# Reshaping a nanobody against the toxin RelE

A leucine in a strand near the N-terminus of the bacterial addiction module toxin RelE offered this nanobody two things: a backbone to hydrogen-bond with and a greasy side chain to lean on. All structures here were computed, and every binding verdict came from a prediction, never a measurement.

Target sequence: MAFILILKPGAKKELDKLEYTDRIKAQIVLEIILEDPFSGKKLTGELPNQYSMRTWPFRIVYEIRKQQLIILILRIRHRKDAYR

Starting nanobody: DVQLVESGGGLVQAGGSLRVSCAASGRTFILKIMGWFRQAPGKEREFVAAISLRDGDTYYADSVKGRFTISRDSAKNTVYLQMNSLKPEDTAVYYCAAIPKGSPEILQLPQFYSYWGQGTQVTVSS

Folding the sequences together gives this model.
């Protein structure tokens, strides 16, 4: 099963705002999510198939769209923003 | 190895249309995704559109959805970008790029594309 990873516009902007070294780290986390998307923490709520992966310094929220084989990145939060 | 060559760029008035092409040659059987990026002066390279060579599924940046269409001619190993309702903000160098088998398919990030063309200029005048 081969997924394609797509960032929502807001998540893409969050990624682009990161300083170089943090941007590289975030991209590595995206590769990890793509390789094993179901390893993240499944989130509870009204929207099914949402997951969170915490890897210092990031928390990344994503949706798995199984039928389309798409992983949709919803938010990329740096450690300062993830304390909420 | 794989080579990508763009063609079809030019000057067009706002509201007009233009079609750019990307011909792939060499070991093209290793390619899974072909796509287009663009770069305006002083800005970072941005994703425009991509097509899966396996199943023909297409993907678009929100800024071009409904105006641009990516398509392919598998007999010629050529991908096209039909650009309609062009705006001055579409002015950029348009780059063809490709993701080979074995690489992560993260479509909007240029670092995951292993092959790049030299680019073709598209200029939209008001």
């Amino acid at each position: 099963m081969a997924f394609i990873l797509i960032l929502k516009p807001g998540a893409k902007k969050e990624l682009d705002k990161l300083e170089y070294t943090d941007r590289i780290k975030a991209q590595i986390v995206l590769e990890i999510i793509l390789e094993d998307p179901f390893s993240g923490k499944k989130l509870t709520g009204e929207l099914p198939n949402q997951y969170s992966m915490r890897t210092w310094p990031f928390r990344i929220v994503y949706e798995i769209r199984k039928q389309q084989l798409i992983i949709l990145i919803l938010r990329i939060r740096h450690r300062k923003d993830a304390y909420r | 190895d794989v080579q990508l060559v763009e063609s079809g760029g030019g000057l067009v008035q706002a509201g007009g249309s233009l079609r750019v092409s990307c011909a792939a040659s060499g070991r093209t059987f290793i390619l899974k995704i072909m796509g287009w990026f663009r770069q305006a002066p002083g800005k970072e390279r941005e994703f425009v559109a991509a097509i899966s060579l396996r199943d023909g599924d297409t993907y678009y940046a929100d800024s071009v959805k409904g105006r641009f269409t990516i398509s392919r001619d598998s007999a010629k190993n050529t991908v096209y970008l039909q650009m309609n309702s062009l705006k001055p903000e579409d002015t950029a160098v348009y780059y063809c790029a490709a993701i080979p088998k074995g690489s992560p398919e993260i479509l909007q990030l240029p670092q995951f594309y292993s092959y790049w063309g030299q680019g073709t200029q598209v200029t939209v005048s008001s």

Numbering is sequential along each chain. The binder's CDR3 initially ran along the target strand from I4 to L7, pairing backbones with that leucine, L5, and reached the helix carrying Q27, L30, E31 and L34. Each step modified the baseline, the best design so far.

## Step 1: I106P and F112L

With I106P and F112L in CDR3, the binder was predicted to bind far worse. I106 had nestled among target L5, L30, E31 and L34, and F112 against E31, but the variant could not be placed reliably. Proline lacks a backbone NH and may have distorted the paired strand.

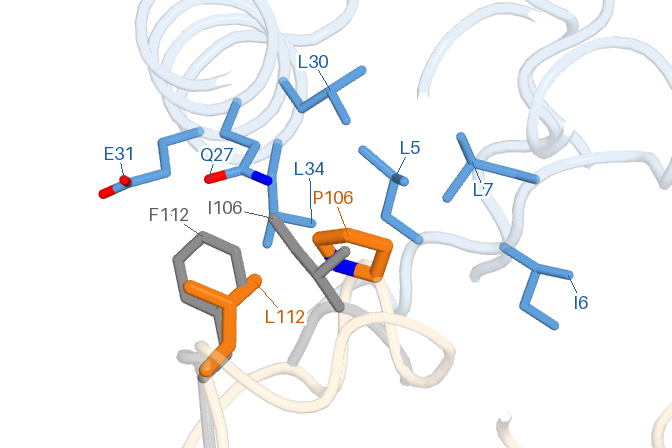
I106P and F112L overlaid on the earlier pose near target L5, L30 and E31, with old side chains gray, new ones orange and target residues blue. In every panel, a dashed line is a polar contact in that particular model; the text counts only contacts that most of the models share.

## Step 2: L107E and L109N

The L107E, L109N variant's predicted engagement faded sharply, leaving its position uncertain. In CDR3, L107 had covered target I4, and L109 had touched K12, L15 and Q27. Polar replacements probably suited these largely greasy contacts poorly.

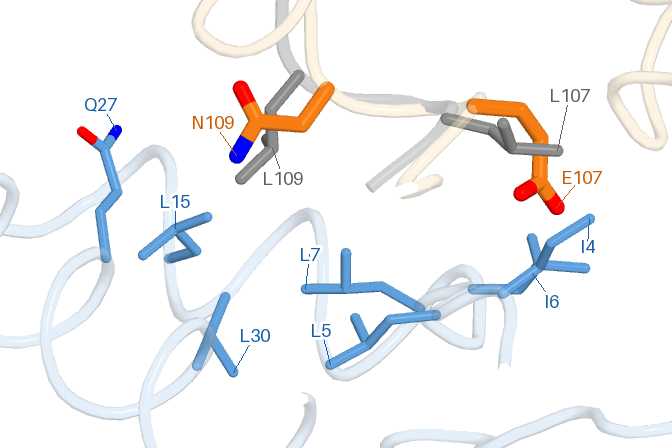
L107E and L109N overlaid on the earlier pose beside target I4, L15 and Q27.

## Step 3: Y59N, I106V and L107A

Combining Y59N, I106V and L107A gave much weaker predicted binding and no dependable arrangement. CDR2's Y59 had rested on target I4 and I6. All three side chains shrank, plausibly removing too much nonpolar surface around the strand.

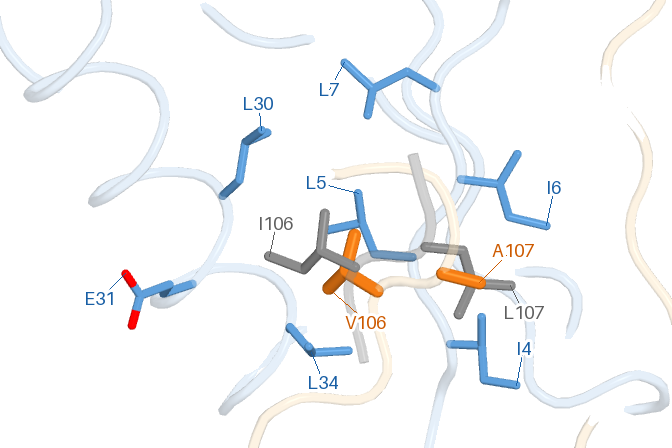
I106V and L107A superimposed on the earlier pose near target I4, L5 and L30.

## Step 4: Y59L, L107E and L109F

For Y59L, L107E and L109F, predicted affinity declined steeply, and the complex was unresolved. Positions 59 and 109 kept hydrophobic character, but glutamate again replaced the leucine covering target I4, making it a suspect without isolating it.

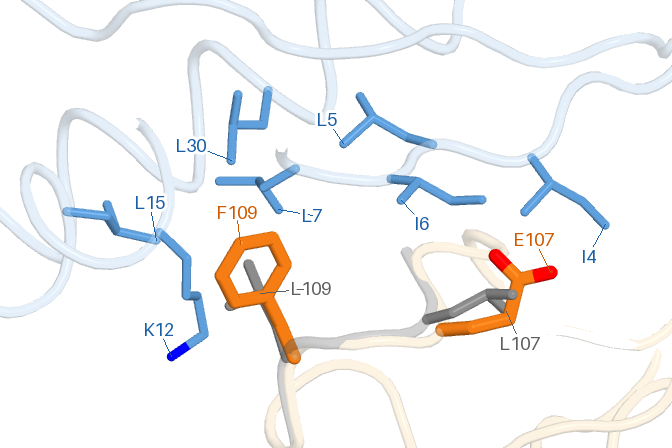
L107E and L109F overlaid on the earlier pose near target I4, K12 and L15.

## Step 5: I106M, L107I and F112E

Under I106M, L107I and F112E, the modelled interaction was strongly disfavoured, with no trustworthy placement. The first two altered side-chain shape along the strand, while F112E put an acid where a ring had met target E31, inviting repulsion.

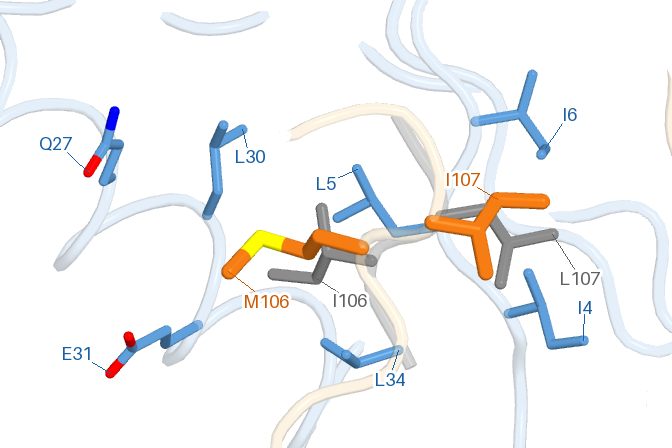
I106M and L107I with target I4, L5 and L30.

## Step 6: I106V and F112K

Together, I106V and F112K lowered predicted affinity greatly. Lysine might have paired with target E31, but no convincing complex emerged. Losing the ring, shortening the side chain against L5 and L30, or both, may have mattered more.

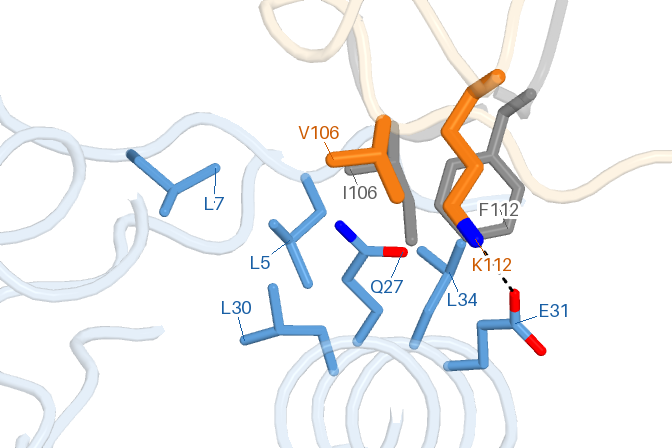
I106V and F112K near target L5, L30 and E31.

## Step 7: I30S and I33L

With I30S and I33L in CDR1, the binder was expected to bind better, and this became the baseline. Position 30 made no stable contact either way, and position 33 only grazed target I4. Elsewhere, binder Q108 gained contact with K12 while I106 lost L34. These shifts did not clearly explain the improvement.

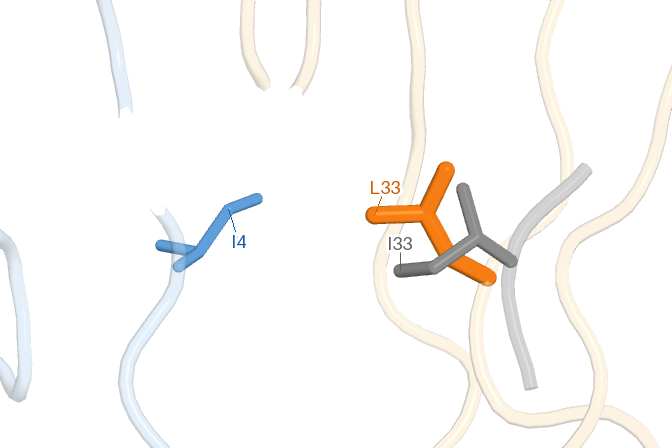
I33L beside target I4.

## Step 8: E105L, I106F and L109D

The E105L, I106F, L109D variant's modelled engagement dropped markedly, and its docking was uncertain. E105 had lain against target I4 and paired with L5. Phenylalanine may have crowded L5 and L30, while aspartate brought charge toward the nonpolar L15.

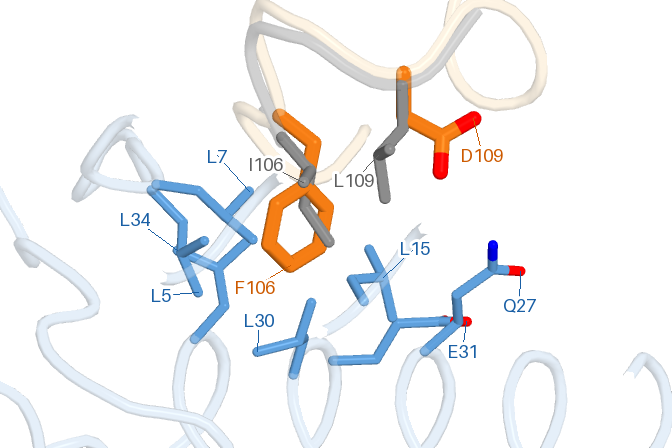
I106F and L109D overlaid on the earlier pose near target L5, L15 and L30.

## Step 9: E105Y, I106Y and L107I

Carrying E105Y, I106Y and L107I, the nanobody bound far more weakly in the prediction, with no credible fit. Two bulky rings and altered branching may have overloaded the stretch that followed target I4, L5 and I6.

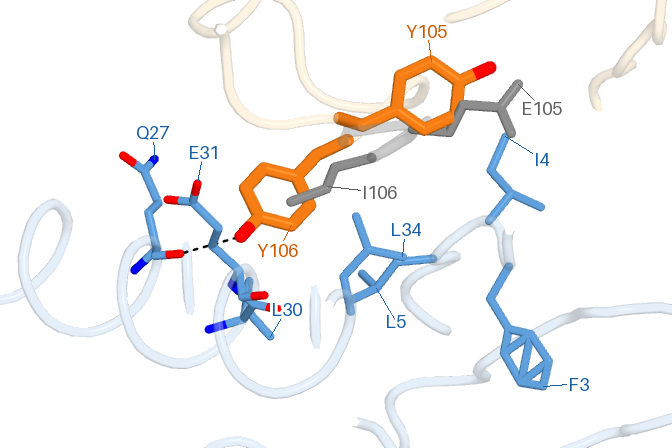
E105Y and I106Y near target I4, L5 and L30.

## Step 10: E105W and F112Y

For E105W with F112Y, computed affinity declined. W105 retained the contact with target I4 and the backbone bond to L5, and Y112 added a hydrogen bond to E31 while still lying against it. The contacts left the decline unexplained, a reminder that an extra bond guarantees nothing.

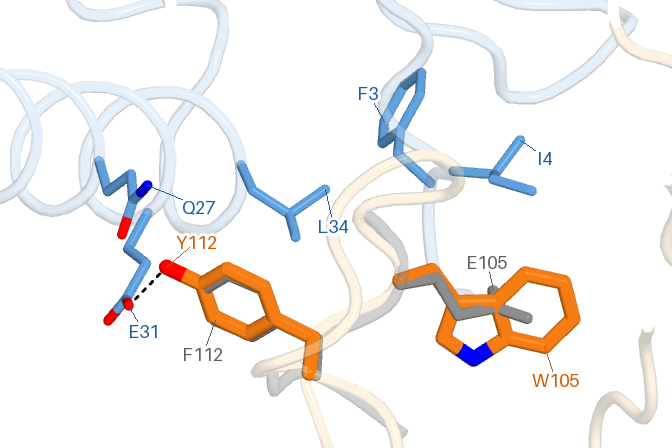
E105W and F112Y with target I4 and E31.

## Step 11: Y59H, E105P and L107I

Under Y59H, E105P and L107I, predicted binding was heavily disfavoured. H59 kept target I6 but lost I4, and P105 preserved its predecessor's contacts. I107 still touched I4 and I6 but lost its backbone bond to L5, suggesting that weakened strand pairing contributed.

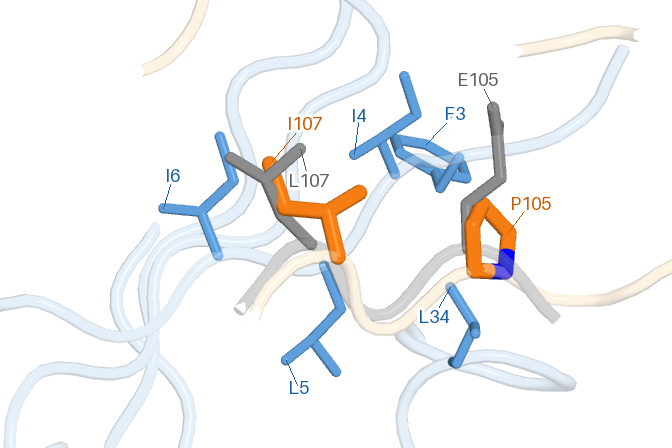
E105P and L107I along target I4, L5 and I6.

## Step 12: I106Y, L109I and F112G

Introducing I106Y, L109I and F112G cut predicted affinity severely and left the binding mode unclear. Tyrosine added bulk against target L5 and L30, isoleucine reshaped the contact near L15, and glycine removed the ring from E31. Any could have been responsible.

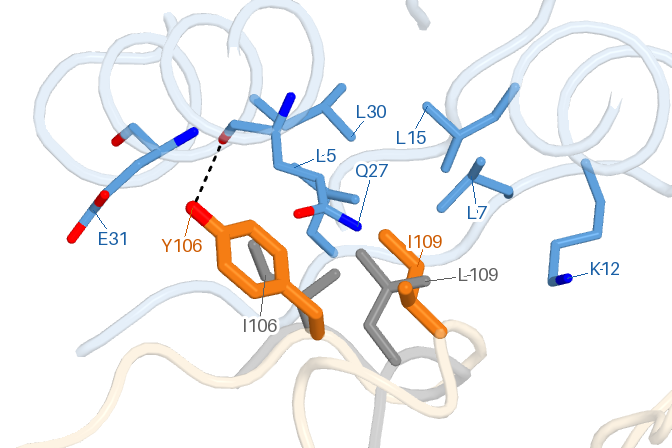
I106Y and L109I near target L5, L15 and L30.

## Step 13: K32R, P104N and E105V

With K32R, P104N and E105V, the binder was predicted to bind better, and all three were carried forward. In CDR1, K32 had made no lasting contact, whereas R32 hydrogen-bonded to the backbone of target A2 and F3. P104 had skimmed E31 and L34; N104 settled against L34 and bonded to E35.

V105 kept the contacts with I4 and L5, and valine generally suits strands. The new polar contacts plausibly outweighed binder I106 losing L30 and L107 losing I4.

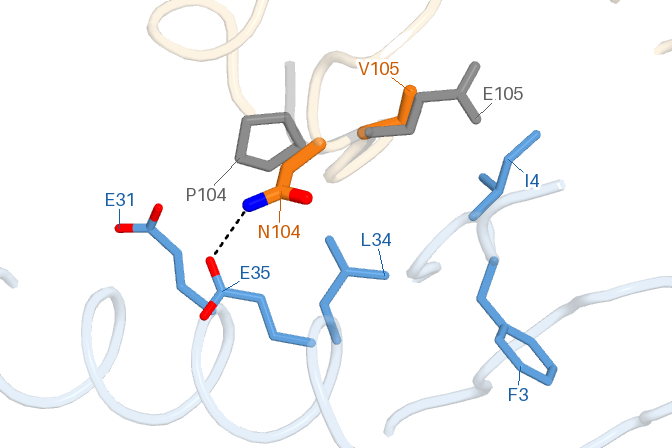
P104N and E105V near target I4, L34 and E35.

## Step 14: L31I, L53W and Q111R

The L31I, L53W, Q111R variant's predicted engagement remained about steady, so the baseline stood. Positions 31 (CDR1) and 53 (CDR2) stayed clear of stable contact. In CDR3, R111 kept glutamine's hydrogen bond to target Q27 and added a salt bridge to E31, perhaps worth little because charges must shed water to pair.

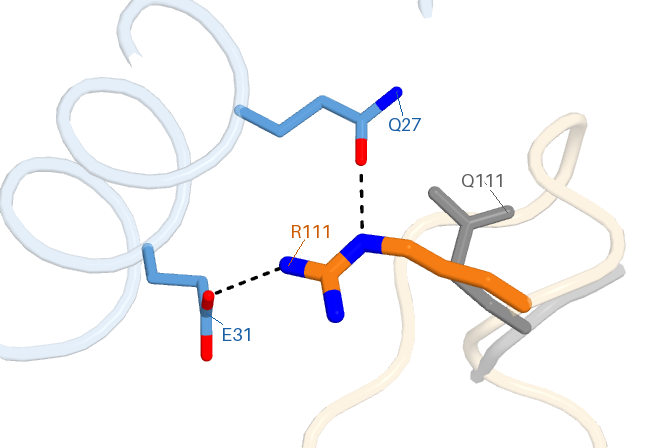
Q111R with target Q27 and E31.

## Step 15: F29D and S103R

Given F29D and S103R, the binder was computed to bind about as strongly as the baseline, which was retained. CDR1 position 29 made no persistent contact, and CDR3's R103, unlike serine, brushed target A2 and F3. Binder N104 and V105 gained bonds to the F3 backbone and I106 regained L30, without net benefit.

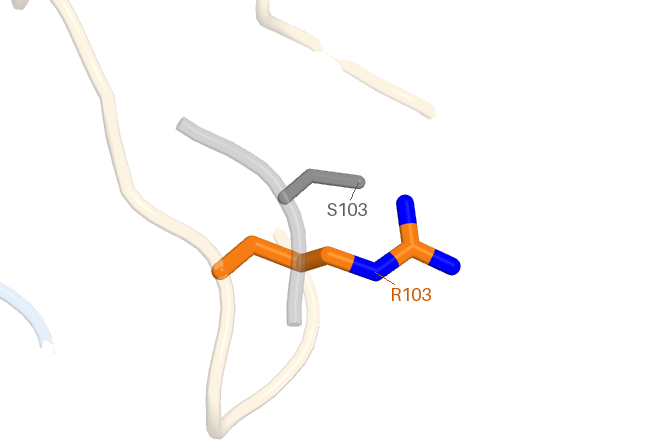
S103R, with no target residue near enough to be drawn.

## Step 16: L33V, Y59T and S103R

For L33V, Y59T and S103R, predicted affinity improved, giving a new baseline. V33 still grazed target I4, while T59 gave up tyrosine's cover of I4 and I6 for a light touch on I6. Binder R32 no longer rested against A2.

The F3 bonds and L30 contact of step 15 reappeared, suggesting that S103R encouraged them. They had not sufficed there, so the smaller residues at 33 and 59, or keeping F29, may have helped.

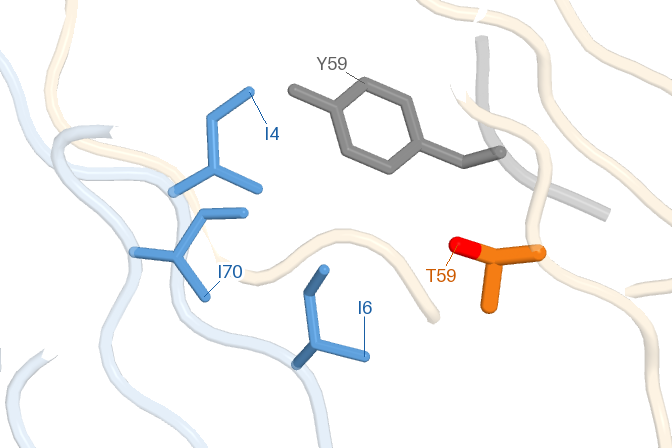
Y59T beside target I4, I6 and I70.

## Step 17: R32Y, R54P and V105I

Under R32Y, R54P and V105I, the modelled interaction was disfavoured. Y32 still met target I4 but lost arginine's bond to the A2 backbone, and P54 in CDR2 lost the bond to the Q68 backbone. I105 kept I4 and L5, but both it and N104 let go of F3. These losses probably loosened the fit.

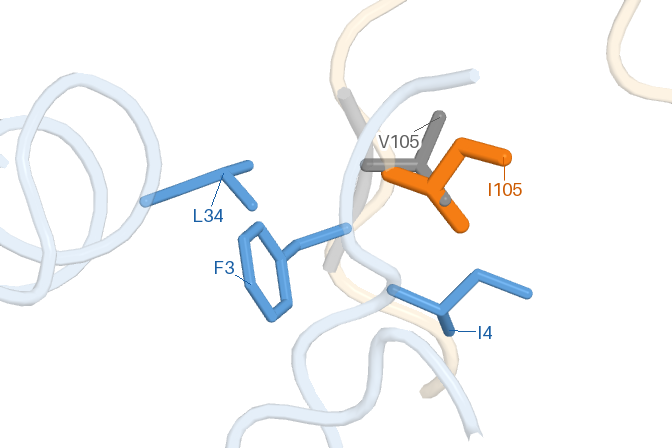
V105I near target F3, I4 and L34.

## The best design

The step 16 design was best overall, with a confidently modelled interface and far stronger predicted binding than the start. It carried I30S, K32R, I33V, Y59T, S103R, P104N and E105V.

Final nanobody: DVQLVESGGGLVQAGGSLRVSCAASGRTFSLRVMGWFRQAPGKEREFVAAISLRDGDTTYADSVKGRFTISRDSAKNTVYLQMNSLKPEDTAVYYCAAIPKGRNVILQLPQFYSYWGQGTQVTVSS

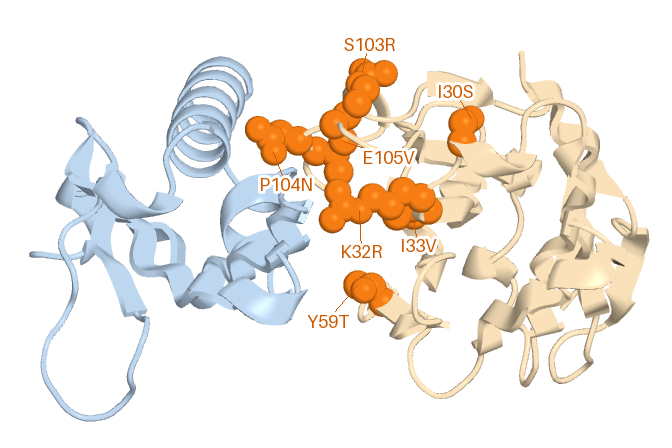
The final complex, with the target pale blue, the binder pale orange and side chains changed from the start as orange spheres.

## What RelE wants from a binder

The predictions favoured a CDR3 that paired with the target strand: N104 and V105 bonding to the F3 backbone, V105 and L107 to L5, and Q108 to L7. They favoured aliphatic side chains along it, with V105 on I4, I106 against L5 and L30, L107 over I4 and I6, and L109 by Q27.

Around this core, the preferred design had binder R32 and R54 bonding to the target backbone at A2 and Q68, Q111 bonding to Q27, F112 against E31, and framework E44 pairing with R23. Position 59 did not require a ring.

Every variant altering binder I106, L107, L109 or F112 fared worse, even with conservative replacements, although none was changed alone. The predictions thus favoured preserving these residues, avoiding charge or extra bulk in their places, and refining the interface around them.